Substitutions in a minibinder against CcmA

The target is CcmA, a bacterial protein involved in cell shape: MFNKDEKIKIKDAETIIGPSVKVKGEFNGQGDIIIEGIFEGTLKTANALYVGDKAKVKADIEAKDARVGGEIIGNLKLRGYLEIGPVAKIFGDIEATSLSVAQGAIINGDIKMSHEKQPAAKNGKADETNE

The starting design is a 93-residue minibinder: SALARARRLAALLPPDGPPGALLALRIGPDRWVVFVTVAEARPSPEEIRESAREAIAWLEERRGRRYRLLSAGPLTFPGAPPVVEVLLRREPQ

Modelled complex:
Amino acid sequence: MFNKDEKIKIKDAETIIGPSVKVKGEFNGQGDIIIEGIFEGTLKTANALYVGDKAKVKADIEAKDARVGGEIIGNLKLRGYLEIGPVAKIFGDIEATSLSVAQGAIINGDIKMSHEKQPAAKNGKADETNE
Amino acid sequence: SALARARRLAALLPPDGPPGALLALRIGPDRWVVFVTVAEARPSPEEIRESAREAIAWLEERRGRRYRLLSAGPLTFPGAPPVVEVLLRREPQ
Repeated sequence: MFNKDEKIKIKDAETIIGPSVKVKGEFNGQGDIIIEGIFEGTLKTANALYVGDKAKVKADIEAKDARVGGEIIGNLKLRGYLEIGPVAKIFGDIEATSLSVAQGAIINGDIKMSHEKQPAAKNGKADETNE
Repeated sequence: SALARARRLAALLPPDGPPGALLALRIGPDRWVVFVTVAEARPSPEEIRESAREAIAWLEERRGRRYRLLSAGPLTFPGAPPVVEVLLRREPQ
């Protein structure tokens, strides 16, 4: 249980995909994206993604944060927080820095919790030039 | 522009999607566009007005703000269903 101030910020939503909408393709947004309908393909935003309880997303997703209430088939790569609601279903791999999972959610895939990068990789650039 | 970006998302709608679907994007500090899918590329003036009314009500419910109609009209894209493009401005307050 997180306190009420920790939920995903959606007050700056710049894209709302309604419940009867089906989108197929690649979409790159800058602000919060709310999906109530169906999205297939590749979905990227610089900020937060909200997937509604009846939404279906079959896509590779890159975002800062996400709140998932519906179904995702595909990989989520997040730079921050993932909140998974009680009716959510996620089939695919997840990368996030923190994770909240409500009772009832279904997650089937690998979970990688990102922390820090390998800091001692300064020699790696020289090795790439040996080719 | 923000409007051009919004139209690119509408162009991703598959042609076999249902009419009456709504997609909304913010295009300025107090401006939004809502695309409403329609059955035919040349909707009647009455269908355009109905789409605009539906777009306003739909957005007001989701944003908790009042919006005023700036314009509404048909728009088509290759490979996408026809839409009514509804331009809205948030009322002050």

The site runs mainly from Glu14 to Phe27 of CcmA. The binder's first strand pairs with the target backbone at Glu14, Ile16 and Gly18. Its first helix lies against target Val23, Gly25 and Phe27, and its second helix covers target Ile16. Every structure and every effect on binding here is computed by a predictive model, with nothing measured.

Each mutant is built on the best design so far, called the reference, and compared with it. Substitutions are always in the binder.

1. Q: Is binding preserved, improved or reduced following Leu59→Tyr? A: Reduced, in the prediction. Leu59, in the binder's second helix, only grazes target Ile16, and the tyrosine mutant cannot be placed reliably on CcmA. So light a contact explains little, though the larger ring may crowd its surroundings.

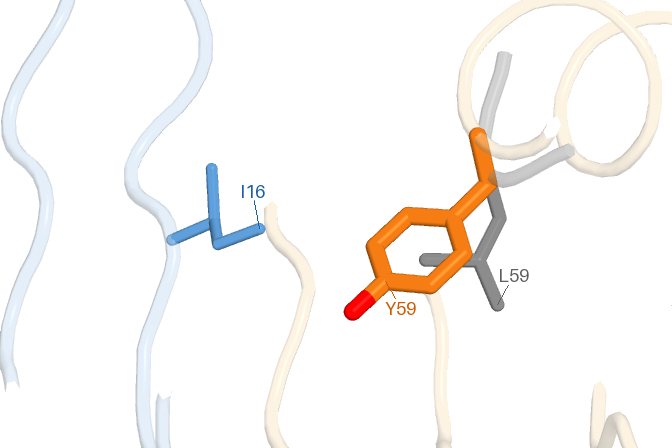
Leu59→Tyr beside target Ile16, with the old side chain in gray, the new one in orange and the target in blue. Throughout, dashed lines are the polar contacts of just the one model drawn; some don't hold up in repeat predictions, and the text doesn't count them.

2. Q: Would you keep the Leu12→Ala mutant or drop it? A: Drop it; predicted binding suffers. Leu12, in the binder's first helix, rests on target Val23 and Gly25 and shares a backbone hydrogen bond with target Lys24. The mutant's position is uncertain. Alanine could still form that bond, so the lost hydrophobic bulk is the likelier cause.

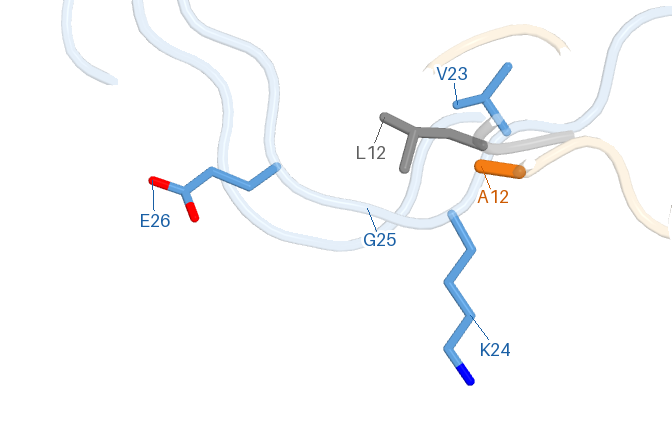
Leu12→Ala with target Val23, Lys24, Gly25 and Glu26.

3. Q: Does Leu9→Ala weaken the interaction? A: Yes, the modelled interaction weakens. Leu9, a turn earlier in the same binder helix, leans against target Phe27. No dependable arrangement emerges for the mutant, but a methyl group is probably too short to cover that ring.

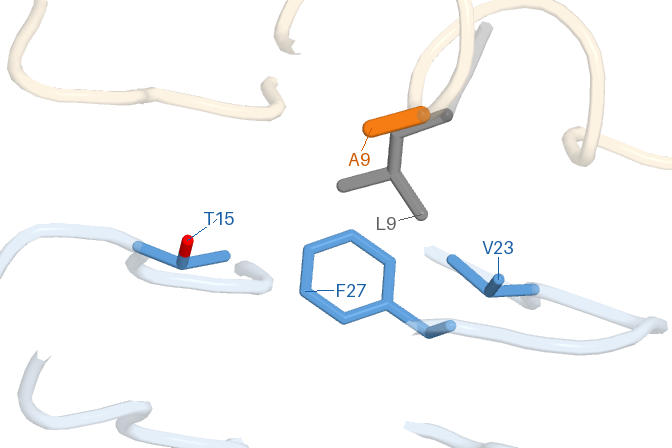
Leu9→Ala with target Thr15, Val23 and Phe27.

4. Q: Are Leu13→Arg and Arg63→Glu together expected to increase affinity? A: No; a large decrease is expected. The binder's loop residue Leu13 skims target Val21, Lys22 and Val23, while its second-helix Arg63 skims target Lys11, Ala13 and Ile16. The mutant has no clear placement, and either change of charge could be responsible.

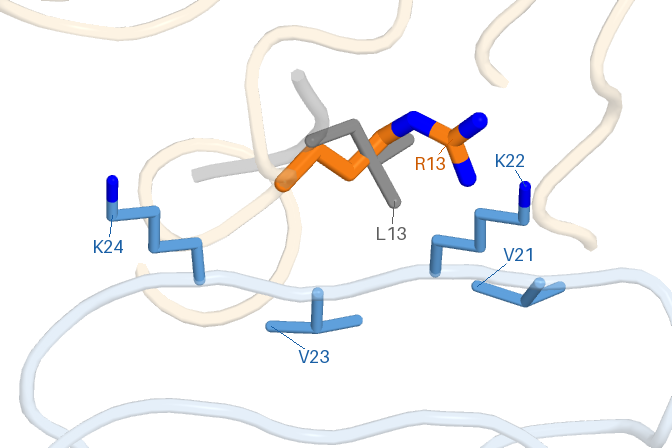
Leu13→Arg with target Val21, Lys22, Val23 and Lys24.

5. Q: Does Leu23→Arg give better affinity than the reference has? A: No, far poorer predicted affinity. Leu23, on the binder's first strand, sits against target Ile17. The mutant complex is too uncertain to read, but burying a charge against a hydrocarbon side chain would plausibly be costly.

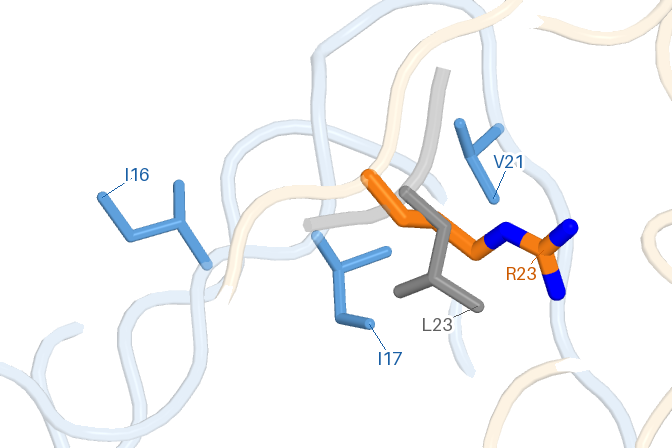
Leu23→Arg with target Ile16, Ile17 and Val21.

6. Q: Is the Arg62→Met version a better binder than the reference? A: No, they are predicted to be on par. Arg62, in the binder's second helix, brushes target Ile16 and Pro19. Methionine settles against target Ile16 and Ile34, a natural hydrophobic match that nonetheless brings no clear gain. The starting design remains the reference.

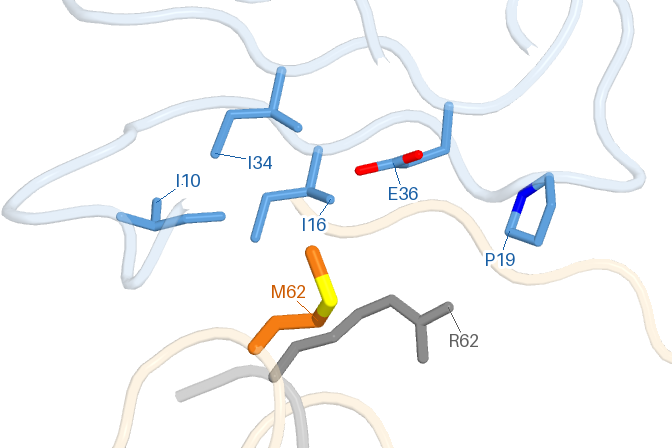
Arg62→Met with target Ile10, Ile16, Pro19, Ile34 and Glu36.

7. Q: Is binding preserved, improved or reduced following Leu12→Arg and Pro18→Glu? A: Predicted binding is reduced. The binder's Leu12 covers target Val23 and Gly25, whereas its loop residue Pro18 hardly reaches target Ser20. The new contacts cannot be assigned with confidence. Arginine may suit that nonpolar patch poorly, though losing proline could also loosen the loop.

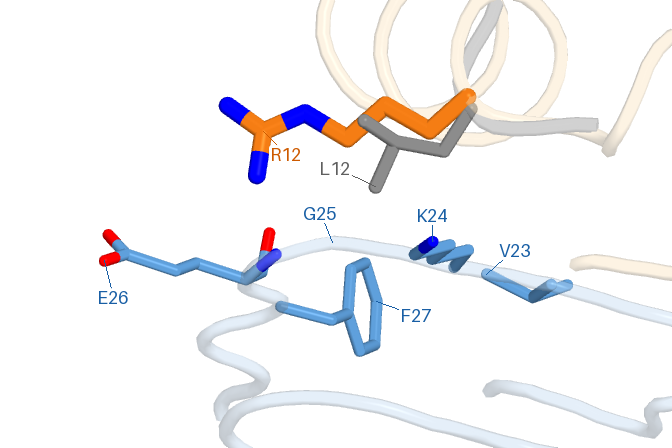
Leu12→Arg, laid onto the reference's pose, with target Val23 through Phe27.

8. Q: Would you keep or drop the mutant with Gly17→Thr and Trp58→Phe? A: Keep it; predicted binding improves. In the binder's loop, Gly17 has no lasting contact, while threonine just reaches target Ser20. In its second helix, phenylalanine covers target Ile16 and Gly18 as tryptophan does. A stiffer loop or a better-fitting ring might help, but the contacts do not say which. Both substitutions enter the reference.

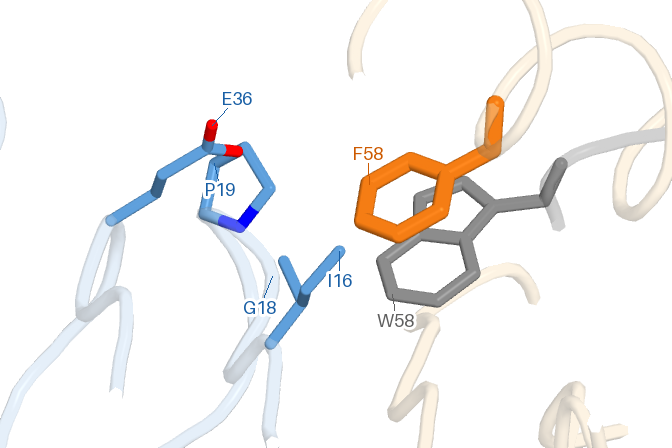
Trp58→Phe with target Ile16, Gly18, Pro19 and Glu36.

9. Q: Does Leu25→Asn weaken the interaction? A: No, the computed interaction tightens. Leu25, on the binder's first strand, simply rests against target Thr15, whereas asparagine hydrogen-bonds to it. Threonine carries a hydroxyl, so a polar amide seems the more suitable partner. Asn25 is carried forward.

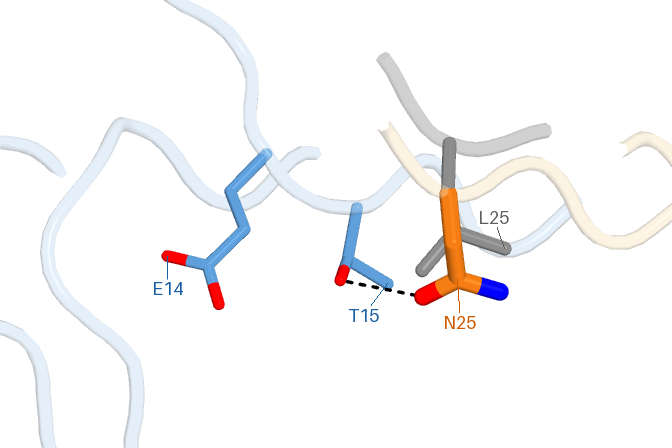
Leu25→Asn with target Glu14 and Thr15.

10. Q: Are Leu13→Tyr and Ala24→Trp expected to increase affinity? A: No; a steep drop is expected. The binder's Leu13 lightly touches target Val21 through Val23. Its first-strand Ala24 nestles against target Ile16, with their backbones hydrogen-bonded. The mutant finds no convincing position. Tryptophan may obstruct the strand pairing, although tyrosine could share the blame.

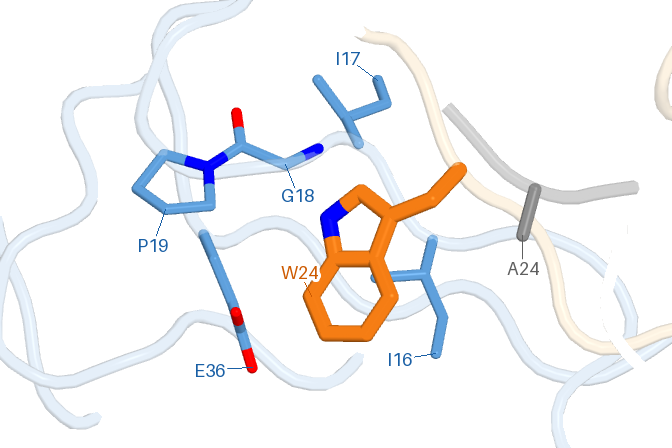
Ala24→Trp with target Ile16, Ile17, Gly18, Pro19 and Glu36.

11. Q: Does Arg63→Val give better affinity than the reference has? A: No, about equal predicted affinity. In this reference, the binder's Arg63 hydrogen-bonds to the backbone of target Ile10. Valine gives that up and only grazes target Lys9, Ala13 and Ile16. A new hydrogen bond from binder Arg26 to the backbone of target Ala13 may compensate. The reference stands.

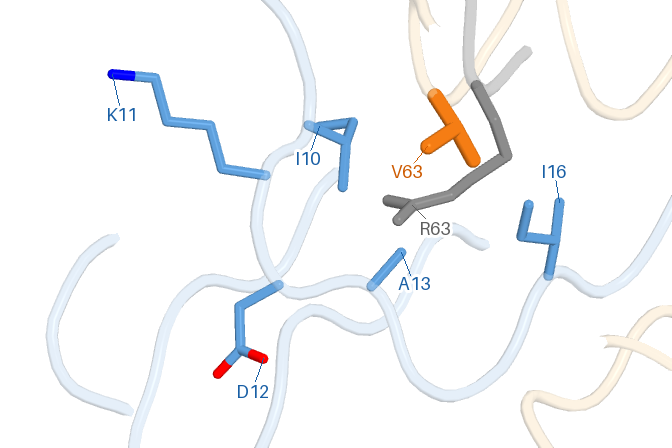
Arg63→Val with target Ile10 through Ala13 and Ile16.

12. Q: Is the version with Ala24→Tyr and Phe58→Pro a better binder than the reference? A: No, it is predicted to be much poorer. Tyrosine retains alanine's backbone bond and contact with target Ile16. Proline loses phenylalanine's hold on target Ile16 and Gly18. Elsewhere, binder Arg26 gains a salt bridge to target Asp12, but binder Trp32 and Arg62 lose their packing against target Ala13 and Glu36, respectively. Proline may distort the helix, though its effect is not isolated.

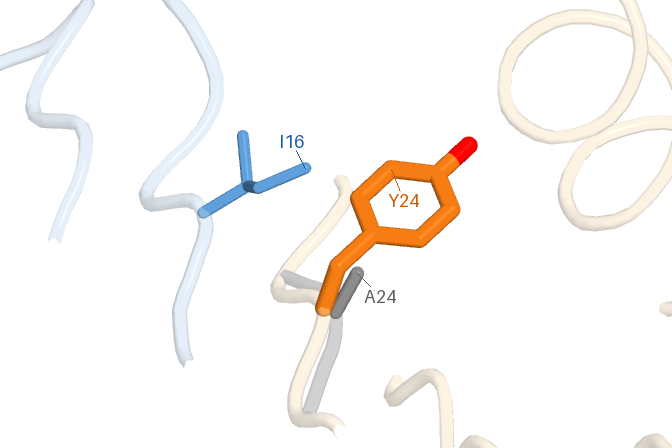
Ala24→Tyr beside target Ile16.

13. Q: Is binding preserved, improved or reduced following Leu12→Phe and Leu23→His? A: Greatly reduced, by prediction. The binder's Leu12 now only skims target Lys22 and Lys24, and phenylalanine instead meets target Phe2. Histidine stays against target Ile17, as leucine does. Its polar ring may be a poor partner for isoleucine, echoing arginine at this position, but either substitution could contribute.

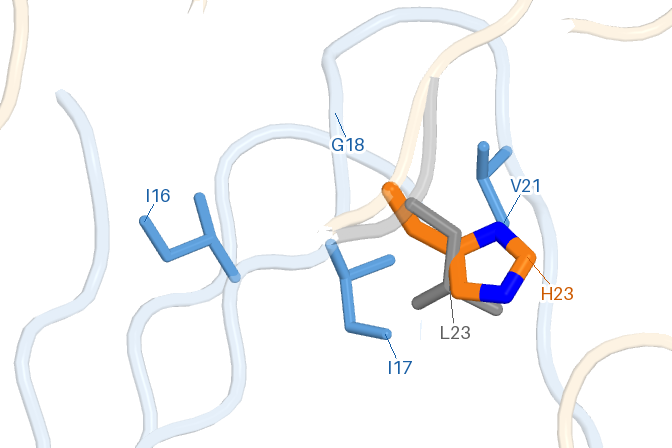
Leu23→His, with the old binder laid onto the new pose, beside target Ile16, Ile17, Gly18 and Val21.

14. Q: Would you keep or drop the mutant with Leu9→Val and Arg26→Ser? A: Drop it; modelled binding suffers badly. Valine still meets target Phe27, and serine, on the binder's first strand, keeps arginine's backbone bond and contact with target Glu14. The unchanged partners leave the loss unexplained, though both new side chains offer less surface.

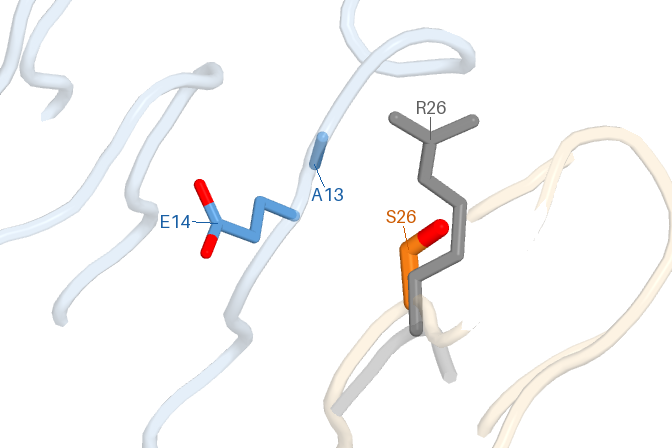
Arg26→Ser with target Ala13 and Glu14.

15. Q: Does Arg63→Leu weaken the interaction? A: No, it is predicted to tighten. Leucine trades arginine's hydrogen bond to the backbone of target Ile10 for a snug contact with target Ile16, and binder Arg26 gains a salt bridge to target Asp12. Since valine makes no difference here, leucine's longer hydrophobic reach may be what counts. Leu63 joins the reference.

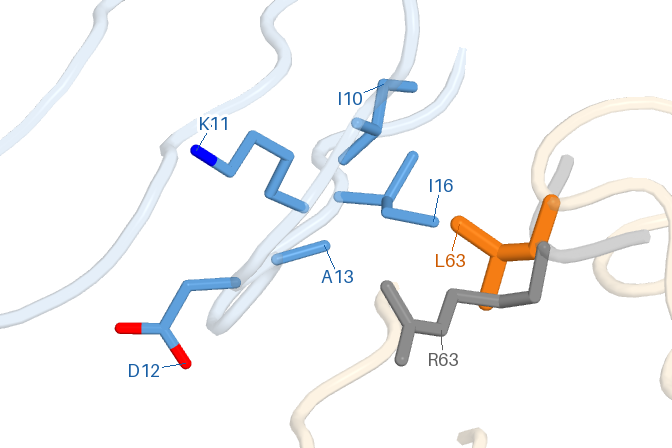
Arg63→Leu with target Ile10 through Ala13 and Ile16.

16. Q: Are Arg5→Leu and Ala24→Met expected to increase affinity? A: No; a large fall is expected. Arg5, in the binder's first helix, forms a salt bridge with target Glu14 and hydrogen-bonds to the backbone of target Asn28. Leucine holds on to nothing. Methionine keeps alanine's links to target Ile16 and adds target Ala13 and Thr15. Binder Trp32 and Arg90 pick up target Asp12, but Trp32 leaves target Glu14 and Ile16, and binder Leu63 also leaves that isoleucine. Crowding by methionine and the lost polar contacts are both plausible causes.

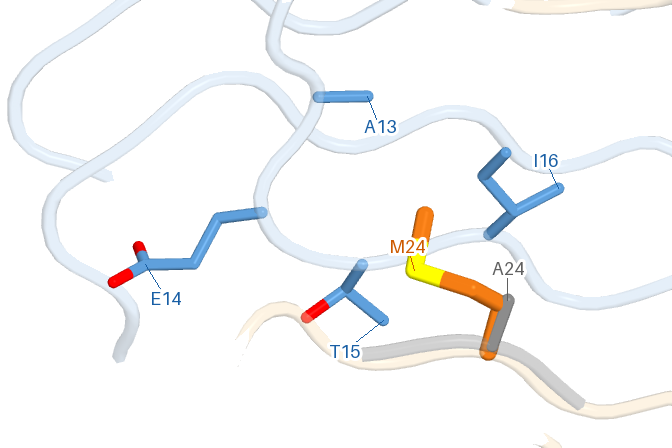
Ala24→Met with target Ala13, Glu14, Thr15 and Ile16.

17. Q: Do Pro14→Asp and Arg26→Lys give better affinity than the reference has? A: Yes, better predicted affinity. Pro14, in the binder's loop, lies against target Lys22. Aspartate keeps that contact and adds a backbone hydrogen bond there, plus a salt bridge to target Lys24. Lysine preserves arginine's links to target Glu14 but loses those to target Asp12 and Ala13. Binder Leu12 re-engages target Lys24 and Gly25, and binder Thr17 meets target Val21. Meanwhile, binder Arg5 loses its polar contacts, and binder Ala24 its packing against target Ile16. Aspartate's charge and backbone NH, both absent in proline, may explain the gain, but neither substitution is tested alone. Both are carried forward.

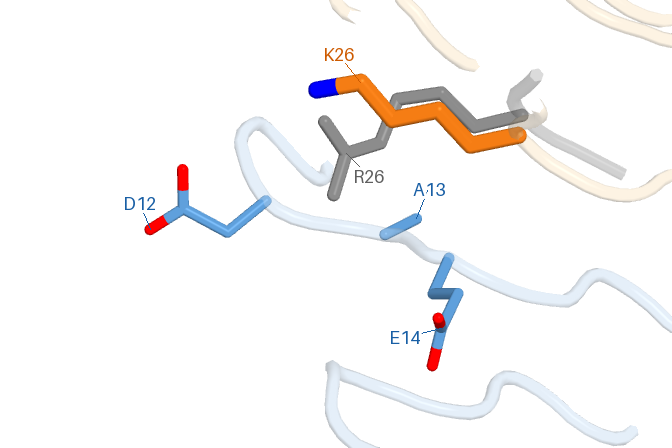
Arg26→Lys with target Asp12, Ala13 and Glu14.

18. Q: Is the Asp14→Thr version a better binder than the reference? A: No, their computed binding is on par. Threonine loses the salt bridge to target Lys24 but keeps the backbone pairing with target Lys22, adds a hydrogen bond to that backbone and lies along target Lys22 through Lys24. Binder Asp16 gains a salt bridge to target Lys22, so the changes seem to balance. The reference keeps Asp14.

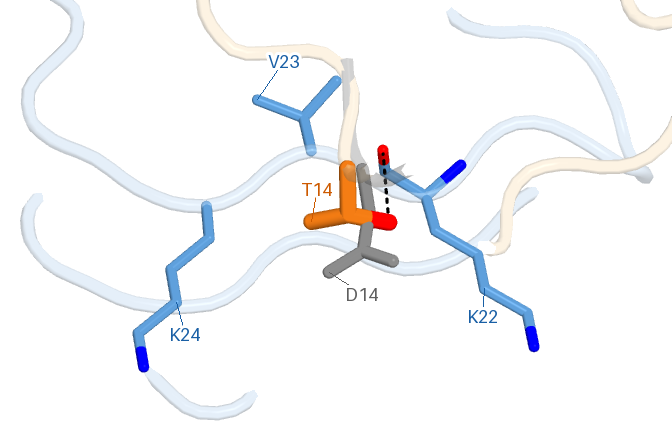
Asp14→Thr with target Lys22, Val23 and Lys24.

The best design is mutant 17, which carries Pro14→Asp, Gly17→Thr, Leu25→Asn, Arg26→Lys, Trp58→Phe and Arg63→Leu. It is predicted to bind far better than the start, with a confidently modelled interface.

Its sequence is: SALARARRLAALLDPDTPPGALLANKIGPDRWVVFVTVAEARPSPEEIRESAREAIAFLEERLGRRYRLLSAGPLTFPGAPPVVEVLLRREPQ

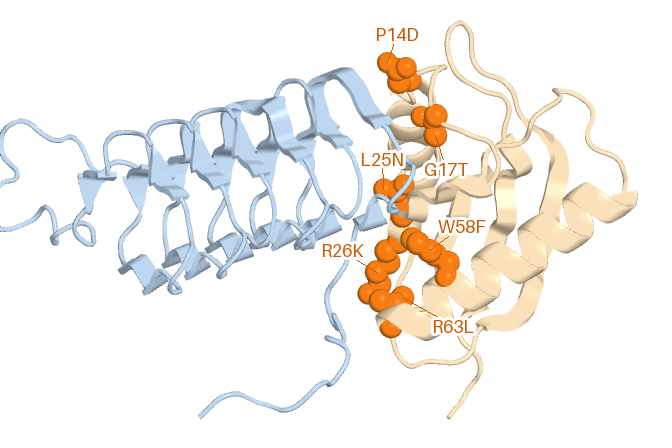
The final complex, with CcmA in pale blue, the binder in pale orange and side chains that differ from the start as orange spheres.

The predictions favor a binder whose residues 22, 24 and 26 pair with the target backbone at Gly18, Ile16 and Glu14. Hydrophobic side chains flank that strand: binder Leu9 against target Phe27, binder Leu12 against target Gly25, binder Leu23 against target Ile17, and binder Trp32, Phe58 and Leu63 around target Ile16.

Polar groups are favored where CcmA offers a partner, with asparagine at binder position 25 for target Thr15, and aspartate or threonine at binder position 14 beside target Lys22 and Lys24. Binder position 62 accepts arginine or methionine, and the leading designs have arginine or lysine at 26.

In the binder, the predictions argue against alanine at 9 or 12, arginine at 23 and tyrosine at 59. More tentatively, since the evidence comes from paired substitutions, they favor keeping leucine at 13, avoiding proline at 58 and leaving position 24 small.